A lysine on the surface of 40S ribosomal protein S24 sits between two acidic side chains of the starting antibody Fv, one from VH and one from VL. Every structure and binding effect described here is a computer prediction, not a measurement.

Target: MNDTVTIRTRKFMSNRLLQRKQMVIDVLHPGKATVPKTEIREKLAIMYKTTPDVIFVFGFRTHFGGGKTTGFGMIYDSLDYAKKNEPKHRLARHGLYEKKKTSRKQRKECKNRMKKVRGTAKANVGAGKK

Starting Fv: VH: EVQLVESGAEVKKPGSSVKVSCKASGDSFSEYIISWVRQAPGQGLEWMGGITLEADNINYAQKFQGRVTITADESTSTAYMELSSLRSEDTAVYYCARENYDSSESSYVTLYMDVWGQGTTVTVSS VL: QSALTQPASVSGSLGQSVTISCTGSSSIRGKQSGRSWYQQHPGKAPNLMIYDTKRASGVSNRFSGSKSGNTASLTISGLQAEDEADYYCSSLAKNYNDVFGGGTKLTVL

A model of the two together, with the target as the first chain:
């Protein structure tokens, strides 16, 4: 089995309203388990010469037979724009937002709010990369 | 086949600016990473900065931050590097290079400059 | 900025092998970024030889790249007169900027 992990991007587009780039991410991992999001973010940061803290990846689904996984990516122009425009639950999943320990009531309210704001950002990425 | 053609040699006075152009042949310029690398006489290669066109991201080496401006014009497939407040120490050959990547390795990505311009000689003298 | 350390010069006789090392300091991205090697003849632009451990298109199989820990190595076997040149390694710093080593002058005896 091939042990390489290749990341390719497609349907790449700029979203100037949200100050970010959006794309579809294909991860080719024949014979391997699903690749961690932290590894995907690091590879993208190198490919686009930016830092992982402005890169958010989500919505990964593995194709029939394994070895290929497709998801979405956002690359913000700066960390400040990321903190302003990225949903807090995705910021938390990427280690950029922490909630204080709160009362049971407050935890319920936050949980309900997160359900209301949870969503999948759509990304379109232009021409592929190697 | 991709080729990079740089603008001609320049002779400049201290305190002035120079703007070097780098025209790419071929298609897909909007997907390029263009880096600028200089080499003073008898010295090694020194990365100055680069532009990642698809992500609209620009990076500068700390040494040149504040003096270098990198831009690109996608309609003419041309990247530019402008160095201001020139000193005699800025006398060098200035290269542009297309950077590519290999993401096939399990745990890392390798960047490499696979296409180089011919170099632009900039001489700064009083 | 990060540093990559290369020997200032190496030499070898025609037909022999030579190895040029490239060692990264703590400011170099070791595990998530490979290194690249460039050959430069006098008066010419650099030319890509190796990226990570792979040869660039059209590069002789006499050139090979290897790595161990924070050190990458370029090995040139069967030395020929035209191999006499300057050799540079490059890598990515932790801040994602490119860095070049100081270069190695190869002399073929």
């Amino acid at each position: 089995m091939n042990d390489t992990v290749t990341i390719r991007t497609r349907k790449f587009m700029s979203n100037r309203l949200l100050q970010r780039k959006q794309m579809v991410i294909d991860v080719l991992h024949p014979g391997k388990a699903t690749v961690p999001k932290t590894e995907i973010r690091e590879k993208l940061a190198i490919m686009y010469k930016t830092t992982p803290d402005v890169i958010f990846v989500f919505g990964f689904r593995t194709h029939f037979g394994g070895g290929k996984t497709t998801g979405f990516g956002m690359i913000y122009d700066s960390l400040d724009y990321a903190k302003k425009n990225e949903p807090k639950h995705r910021l938390a999943r990427h280690g950029l937002y922490e909630k204080k320990k709160t009362s049971r009531k407050q935890r319920k309210e936050c949980k309900n709010r997160m359900k209301k704001v949870r969503g999948t950002a759509k990304a379109n990425v232009g021409a592929g990369k190697k | 086949e991709v080729q990079l053609v740089e603008s001609g040699a320049e002779v400049k006075k201290p305190g002035s600016s120079v703007k070097v152009s780098c025209k790419a042949s071929g298609d897909s310029f909007s997907e390029y990473i263009i880096s600028w690398v200089r080499q003073a006489p008898g010295q090694g290669l020194e990365w100055m900065g680069g532009i990642t066109l698809e992500a609209d991201n620009i990076n500068y080496a700390q040494k040149f931050q504040g003096r270098v401006t990198i831009t690109a014009d996608e309609s003419t497939s041309t990247a530019y590097m402008e160095l201001s407040s020139l000193r005699s120490e800025d006398t060098a050959v200035y290269y542009c290079a297309r950077e590519n990547y290999d993401s096939s390795e399990s745990s890392y990505v390798t960047l490499y400059m696979d296409v180089w311009g011919q170099g632009t000689t900039v001489t700064v003298s009083s | 900025q990060s540093a990559l350390t290369q020997p200032a010069s190496v030499s070898g006789s025609l037909g022999q092998s030579v190895t040029i090392s490239c060692t990264g300091s703590s400011s170099i991205r070791g595990k998530q970024s490979g290194r690249s090697w460039y050959q430069q003849h006098p008066g010419k632009a650099p030319n890509l030889m190796i990226y990570d451990t792979k040869r660039a298109s059209g590069v002789s199989n006499r050139f090979s790249g290897s790595k161990s820990g924070n050190t990458a190595s370029l090995t040139i076997s069967g030395l020929q007169a035209e191999d006499e040149a300057d050799y540079y390694c490059s890598s990515l710093a932790k801040n994602y900027n490119d860095v070049f080593g100081g270069g190695t002058k190869l002399t073929v005896l």

Numbering is sequential along each chain; binder residues are marked VH or VL, and all others are the target's. The lysine, Lys49, pairs with VH Glu99 and VL Asp98. It lies in a loop just after a helix bearing Glu39, Glu42, Lys43, Ile46, Met47 and Tyr48.

## Mutant 1: VH 54

VH Glu54Ile, in CDR-H2, outperforms the starting Fv in silico. Both side chains rest against Phe12 and Tyr48, but isoleucine probably suits these aromatic rings better than a carboxylate does. Elsewhere, VH Val109 reaches Met47, while VL Tyr96 gains Lys49 and loses Pro52 and its hydrogen bond to Glu42. This mutant becomes the current lead.

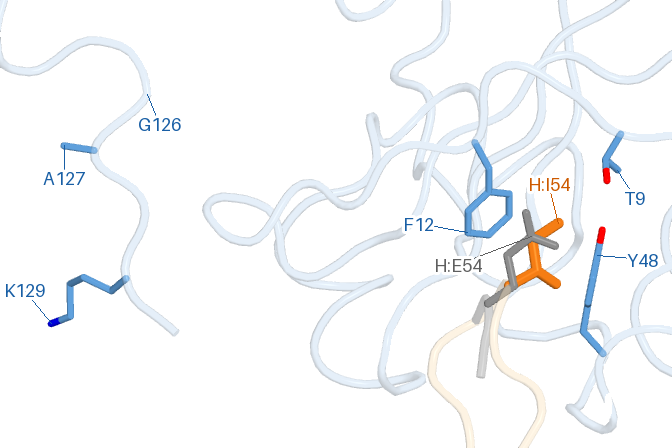
VH Glu54Ile near Thr9, Phe12 and Tyr48, with the old side chain gray, the new one orange and target residues blue. Each close-up shows one of several predicted models, with close polar atoms joined by dashes; the description keeps to bonds found in a majority of the models.

## Mutant 2: VL 32

VL Gln32Tyr, in CDR-L1, is predicted to strengthen binding. Glutamine only grazes Glu42 and Ile46, whereas tyrosine lies against Glu39 and Glu42, plausibly covering more of the helix. VL Tyr96 also recovers Pro52 and its Glu42 hydrogen bond. The substitution joins the current lead.

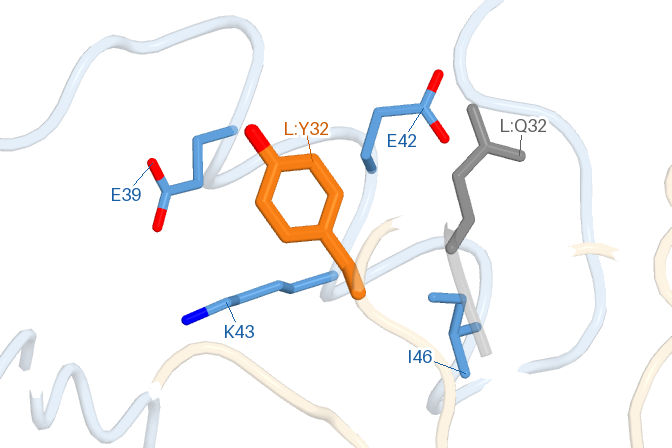
VL Gln32Tyr beside Glu39, Glu42, Lys43 and Ile46.

## Mutant 3: VL 33

The predicted effect of VL Ser33Phe, also in CDR-L1, is strongly negative. The ring presses on Ile46, which serine hardly reaches, but VH Leu111 loses Ile46, VL Tyr32 loses Glu42 and VL Tyr96 loses Ala45. Its bulk seems to crowd out neighbours, and serine stays.

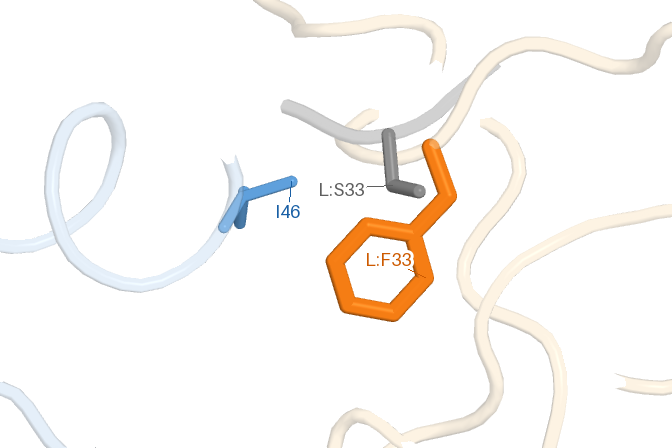
VL Ser33Phe beside Ile46.

## Mutant 4: VH 106

VH Ser106Ala, in CDR-H3, leaves predicted binding about the same. Serine skims Asp3 and Thr4, while alanine makes a hydrogen bond to Lys43 through its backbone. The hydroxyl appears dispensable, and the current lead is unchanged.

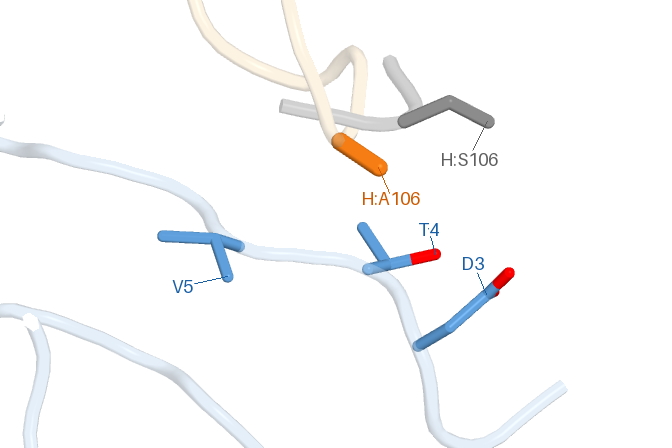
VH Ser106Ala near Asp3, Thr4 and Val5.

## Mutant 5: VH 59 and VL 96

With VH Asn59Glu in CDR-H2 and VL Tyr96Ser in CDR-L3, the Fv is expected to be a much weaker binder. The tyrosine hydrogen-bonds to Glu42 and covers Ala45, Ile46 and Pro52; in a different pose, serine instead touches Lys49 and bonds to its backbone. VH 59 trades a faint contact with Lys49 for one with Tyr48. Losing the ring may matter, but neither substitution is tested alone, and both are dropped.

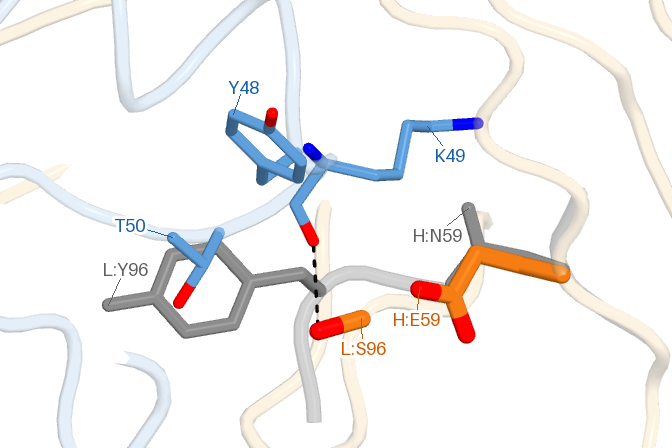
VH Asn59Glu and VL Tyr96Ser near Tyr48, Lys49 and Thr50, with the old binder overlaid on the new pose.

## Mutant 6: VH 106

VH Ser106Asn performs much like the current lead in silico and is not kept. Asparagine merely brushes Thr4, much as serine brushes Asp3 and Thr4, suggesting a tolerant edge position. A new salt bridge between VH Asp56 and Arg16 brings no evident benefit.

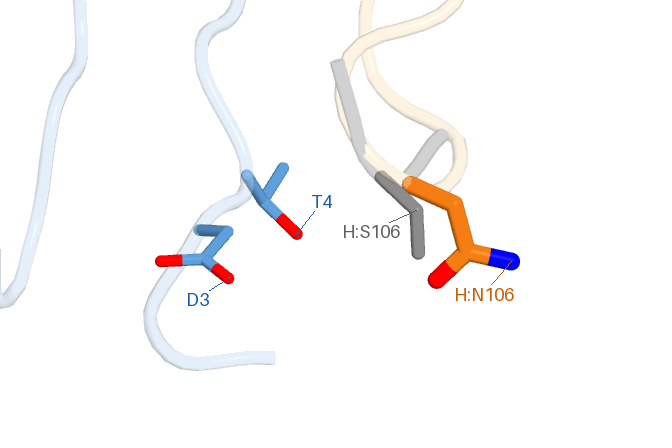
VH Ser106Asn near Asp3 and Thr4.

## Mutant 7: VH 101

VH Tyr101Asp, in CDR-H3, is predicted to weaken binding. Tyrosine leans on Met47, which aspartate scarcely reaches. A short, charged group is probably a poor partner for methionine, so tyrosine remains.

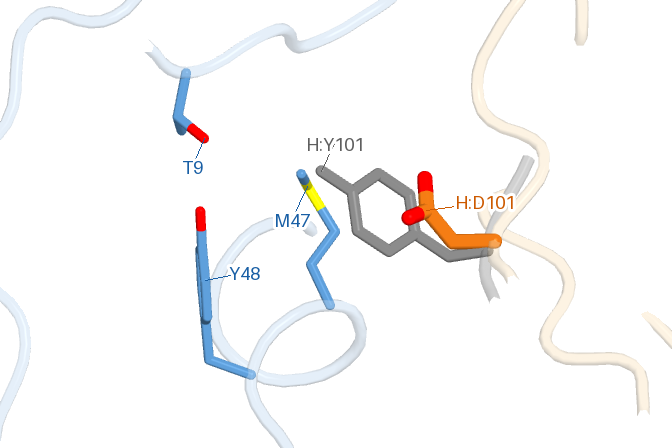
VH Tyr101Asp near Thr9, Met47 and Tyr48.

## Mutant 8: VL 33

For VL Ser33Val, the predicted effect is neutral. Valine meets Ile46 more fully than serine does, without the losses seen with phenylalanine. There seems to be room for a modest side chain but little reward, and serine is retained.

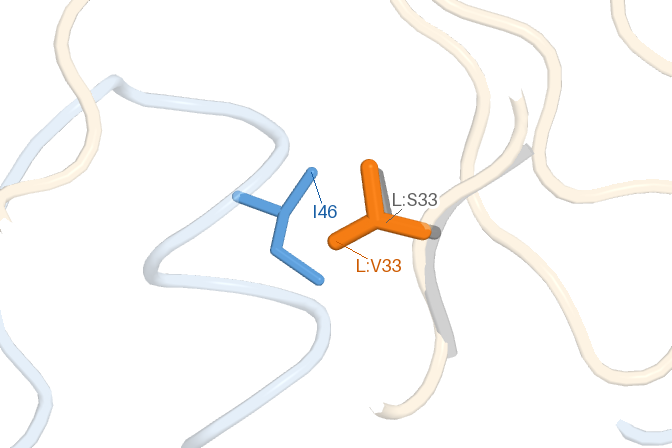
VL Ser33Val beside Ile46.

## Mutant 9: VH 107 and VH 109

The CDR-H3 pair VH Ser107Arg and VH Val109Trp greatly underperforms in silico and is discarded. In the current lead, serine lightly touches Glu39 and Lys43, and valine sits against Lys43 and Ile46. The mutant cannot be placed reliably, so crowding by tryptophan or repulsion between arginine and Lys43 remains conjecture.

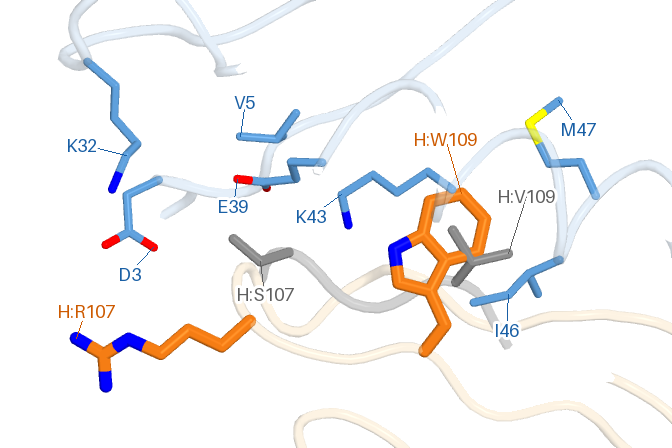
VH Ser107Arg and VH Val109Trp with Glu39, Lys43, Ile46 and Met47.

## Mutant 10: VH 99 and VL 32

Combining VH Glu99Asp, in CDR-H3, with VL Tyr32Phe is predicted to weaken binding. Aspartate keeps the Lys49 salt bridge, and phenylalanine keeps Glu39 and Glu42 while adding Lys43. These contacts do not explain the decline, and neither substitution is carried forward.

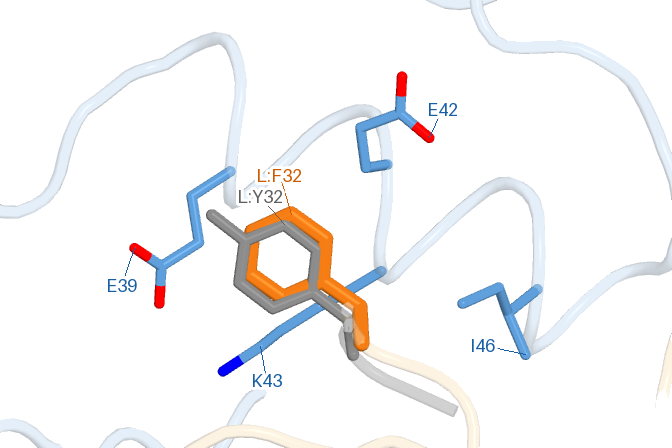
VL Tyr32Phe beside Glu39, Glu42, Lys43 and Ile46.

## Mutant 11: VH 99

VH Glu99Tyr underperforms the current lead in silico. Tyrosine lies against Lys49 but cannot replace glutamate's salt bridge, and the Fv adopts another pose. The lost charge pairing is a likely cause; glutamate stays.

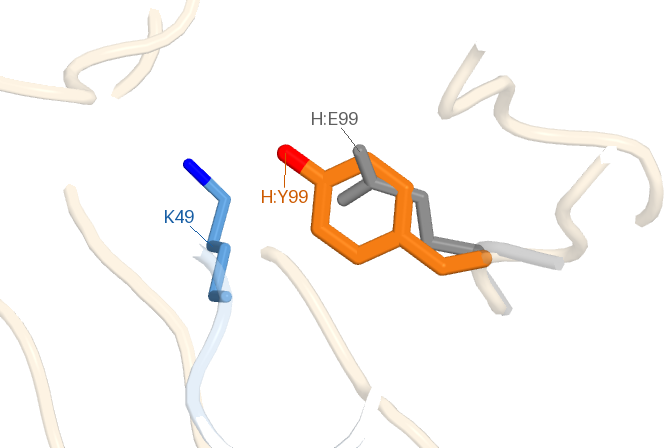
VH Glu99Tyr beside Lys49, with the old binder overlaid on the new pose.

## Mutant 12: VL 98

VL Asp98Gly, in CDR-L3, has a negative predicted effect and is set aside. The other salt bridge to Lys49 disappears, and glycine makes no lasting contact with the target. The lysine apparently benefits from both acidic partners.

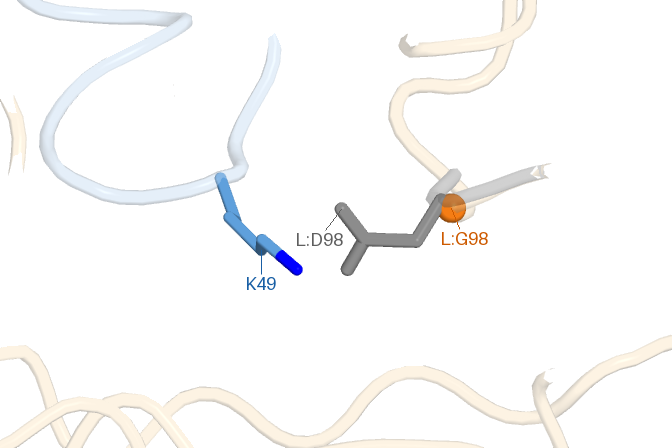
VL Asp98Gly near Lys49.

## Mutant 13: VH 54

The VH Ile54Trp mutant is expected to be a far weaker binder. Isoleucine nestles against Phe12 and Tyr48, whereas tryptophan finds no stable partner and the pose shifts. VH Thr52 loses Tyr48, VL Tyr32 loses Glu42 and VL Tyr96 loses Ala45. This patch seems to favor a nonpolar group of limited size, and isoleucine is kept.

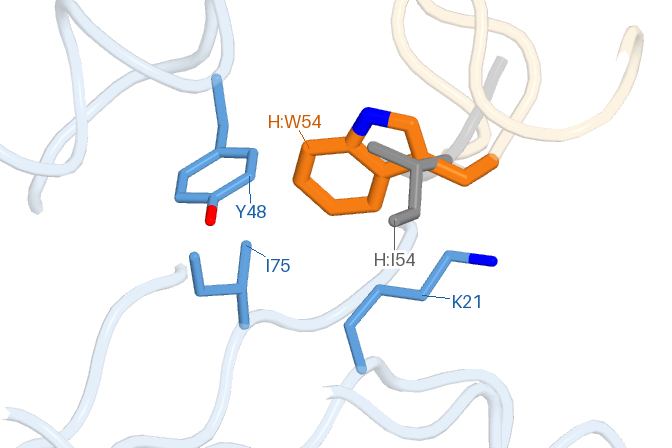
VH Ile54Trp with Lys21, Tyr48 and Ile75, the old binder overlaid on the new pose.

## Mutant 14: VH 55 and VH 57

Together, VH Ala55Leu and VH Asn57Lys in CDR-H2 have a positive predicted effect. Alanine contacts only Tyr48, while leucine also reaches Lys21, Thr50 and Ile75. Lysine gives up asparagine's hydrogen bond to the Lys49 backbone and rests on Thr50, and VH Glu99 adds packing against Lys49. Broader coverage may explain the gain, though the credit cannot be divided. Both substitutions enter the current lead.

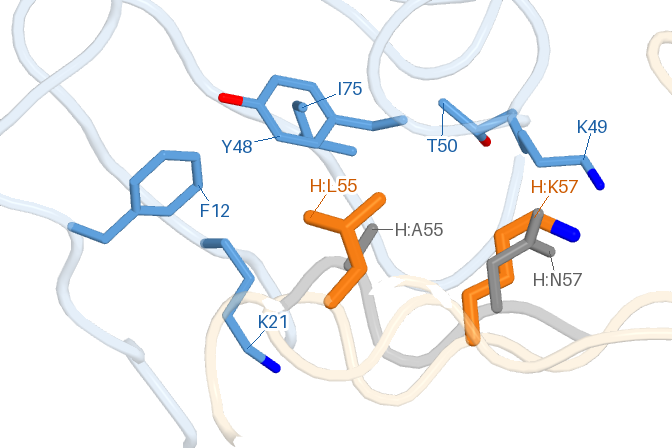
VH Ala55Leu and VH Asn57Lys near Lys21, Tyr48, Lys49, Thr50 and Ile75.

## Mutant 15: VH 111

Predicted binding is essentially unchanged by VH Leu111Ile, in CDR-H3. Both isomers touch Ile46, with isoleucine exchanging Lys49 for Met47. The trade looks even, and leucine remains.

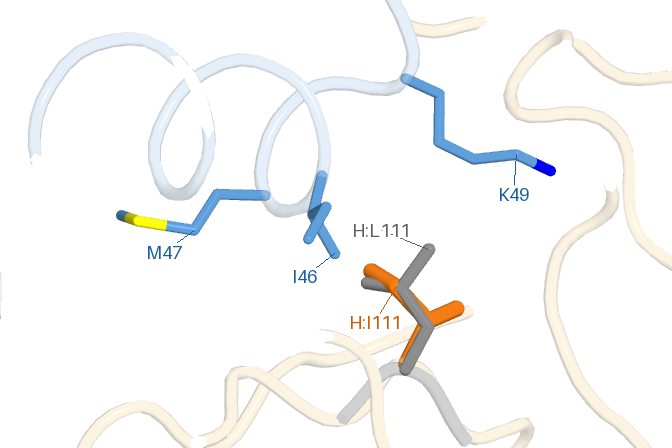
VH Leu111Ile near Ile46, Met47 and Lys49.

## Mutant 16: VH 99

VH Glu99Lys is predicted to weaken binding sharply and is not adopted. Glutamate both packs and pairs with Lys49, while the mutant yields no dependable model of the complex. Repulsion between like charges is a reasonable inference.

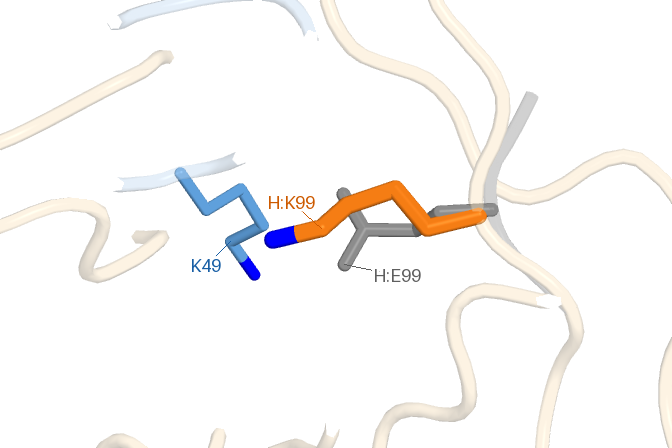
VH Glu99Lys beside Lys49, with the mutant overlaid on the earlier design's pose.

## Mutant 17: VH 55

In silico, VH Leu55Phe underperforms the current lead. The ring retains Lys21, Tyr48 and Ile75 and adds Phe12 and Met23, but both it and VH Lys57 lose Thr50. Leucine, which stays, may fit this surface better despite touching less of it.

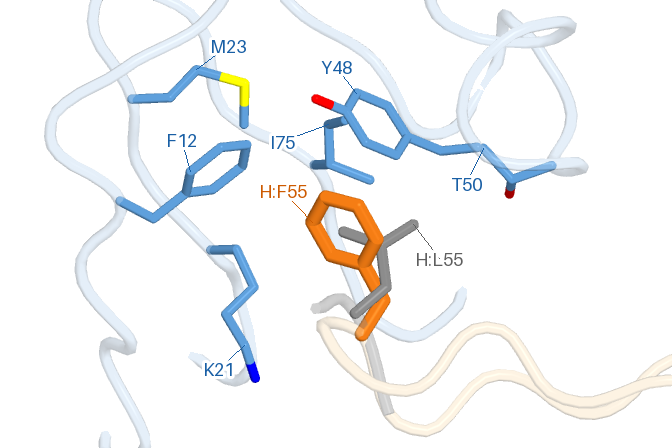
VH Leu55Phe among Phe12, Lys21, Met23, Tyr48, Thr50 and Ile75.

## The design and its site

The best design overall is mutant 14, carrying VH Glu54Ile, VH Ala55Leu, VH Asn57Lys and VL Gln32Tyr. It is expected to be a much stronger binder than the starting Fv, although its interface is modelled with only moderate confidence.

Final Fv: VH: EVQLVESGAEVKKPGSSVKVSCKASGDSFSEYIISWVRQAPGQGLEWMGGITLILDKINYAQKFQGRVTITADESTSTAYMELSSLRSEDTAVYYCARENYDSSESSYVTLYMDVWGQGTTVTVSS VL: QSALTQPASVSGSLGQSVTISCTGSSSIRGKYSGRSWYQQHPGKAPNLMIYDTKRASGVSNRFSGSKSGNTASLTISGLQAEDEADYYCSSLAKNYNDVFGGGTKLTVL

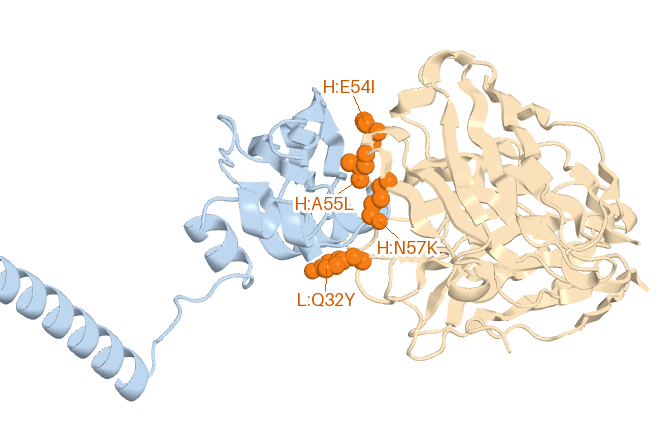
The whole final complex, with the target pale blue, the binder pale orange and side chains that differ from the start as orange spheres.

The predictions favor two acids around Lys49, supplied by VH Glu99 and VL Asp98. Beside Tyr48 they favor medium aliphatic side chains: VH Ile54 toward Phe12, and VH Leu55 toward Ile75, accompanied by VH Lys57 on Thr50. Along the helix they favor rings, with VL Tyr32 on Glu39 and Glu42 and VH Tyr101 on Met47. Ile46 is covered by VH Leu111, where isoleucine serves about equally, and by VL Tyr96 and VH Val109, whose importance is suggested only by double mutants.

VH 106 tolerates alanine or asparagine, and VL 33 tolerates valine. The models argue against removing either acid at Lys49 or placing an acid at VH 54 or VH 101, and strongly against a positive charge at VH 99. They also disfavor large aromatics at VL 33, VH 54 and VH 55, where extra bulk comes with lost contacts elsewhere.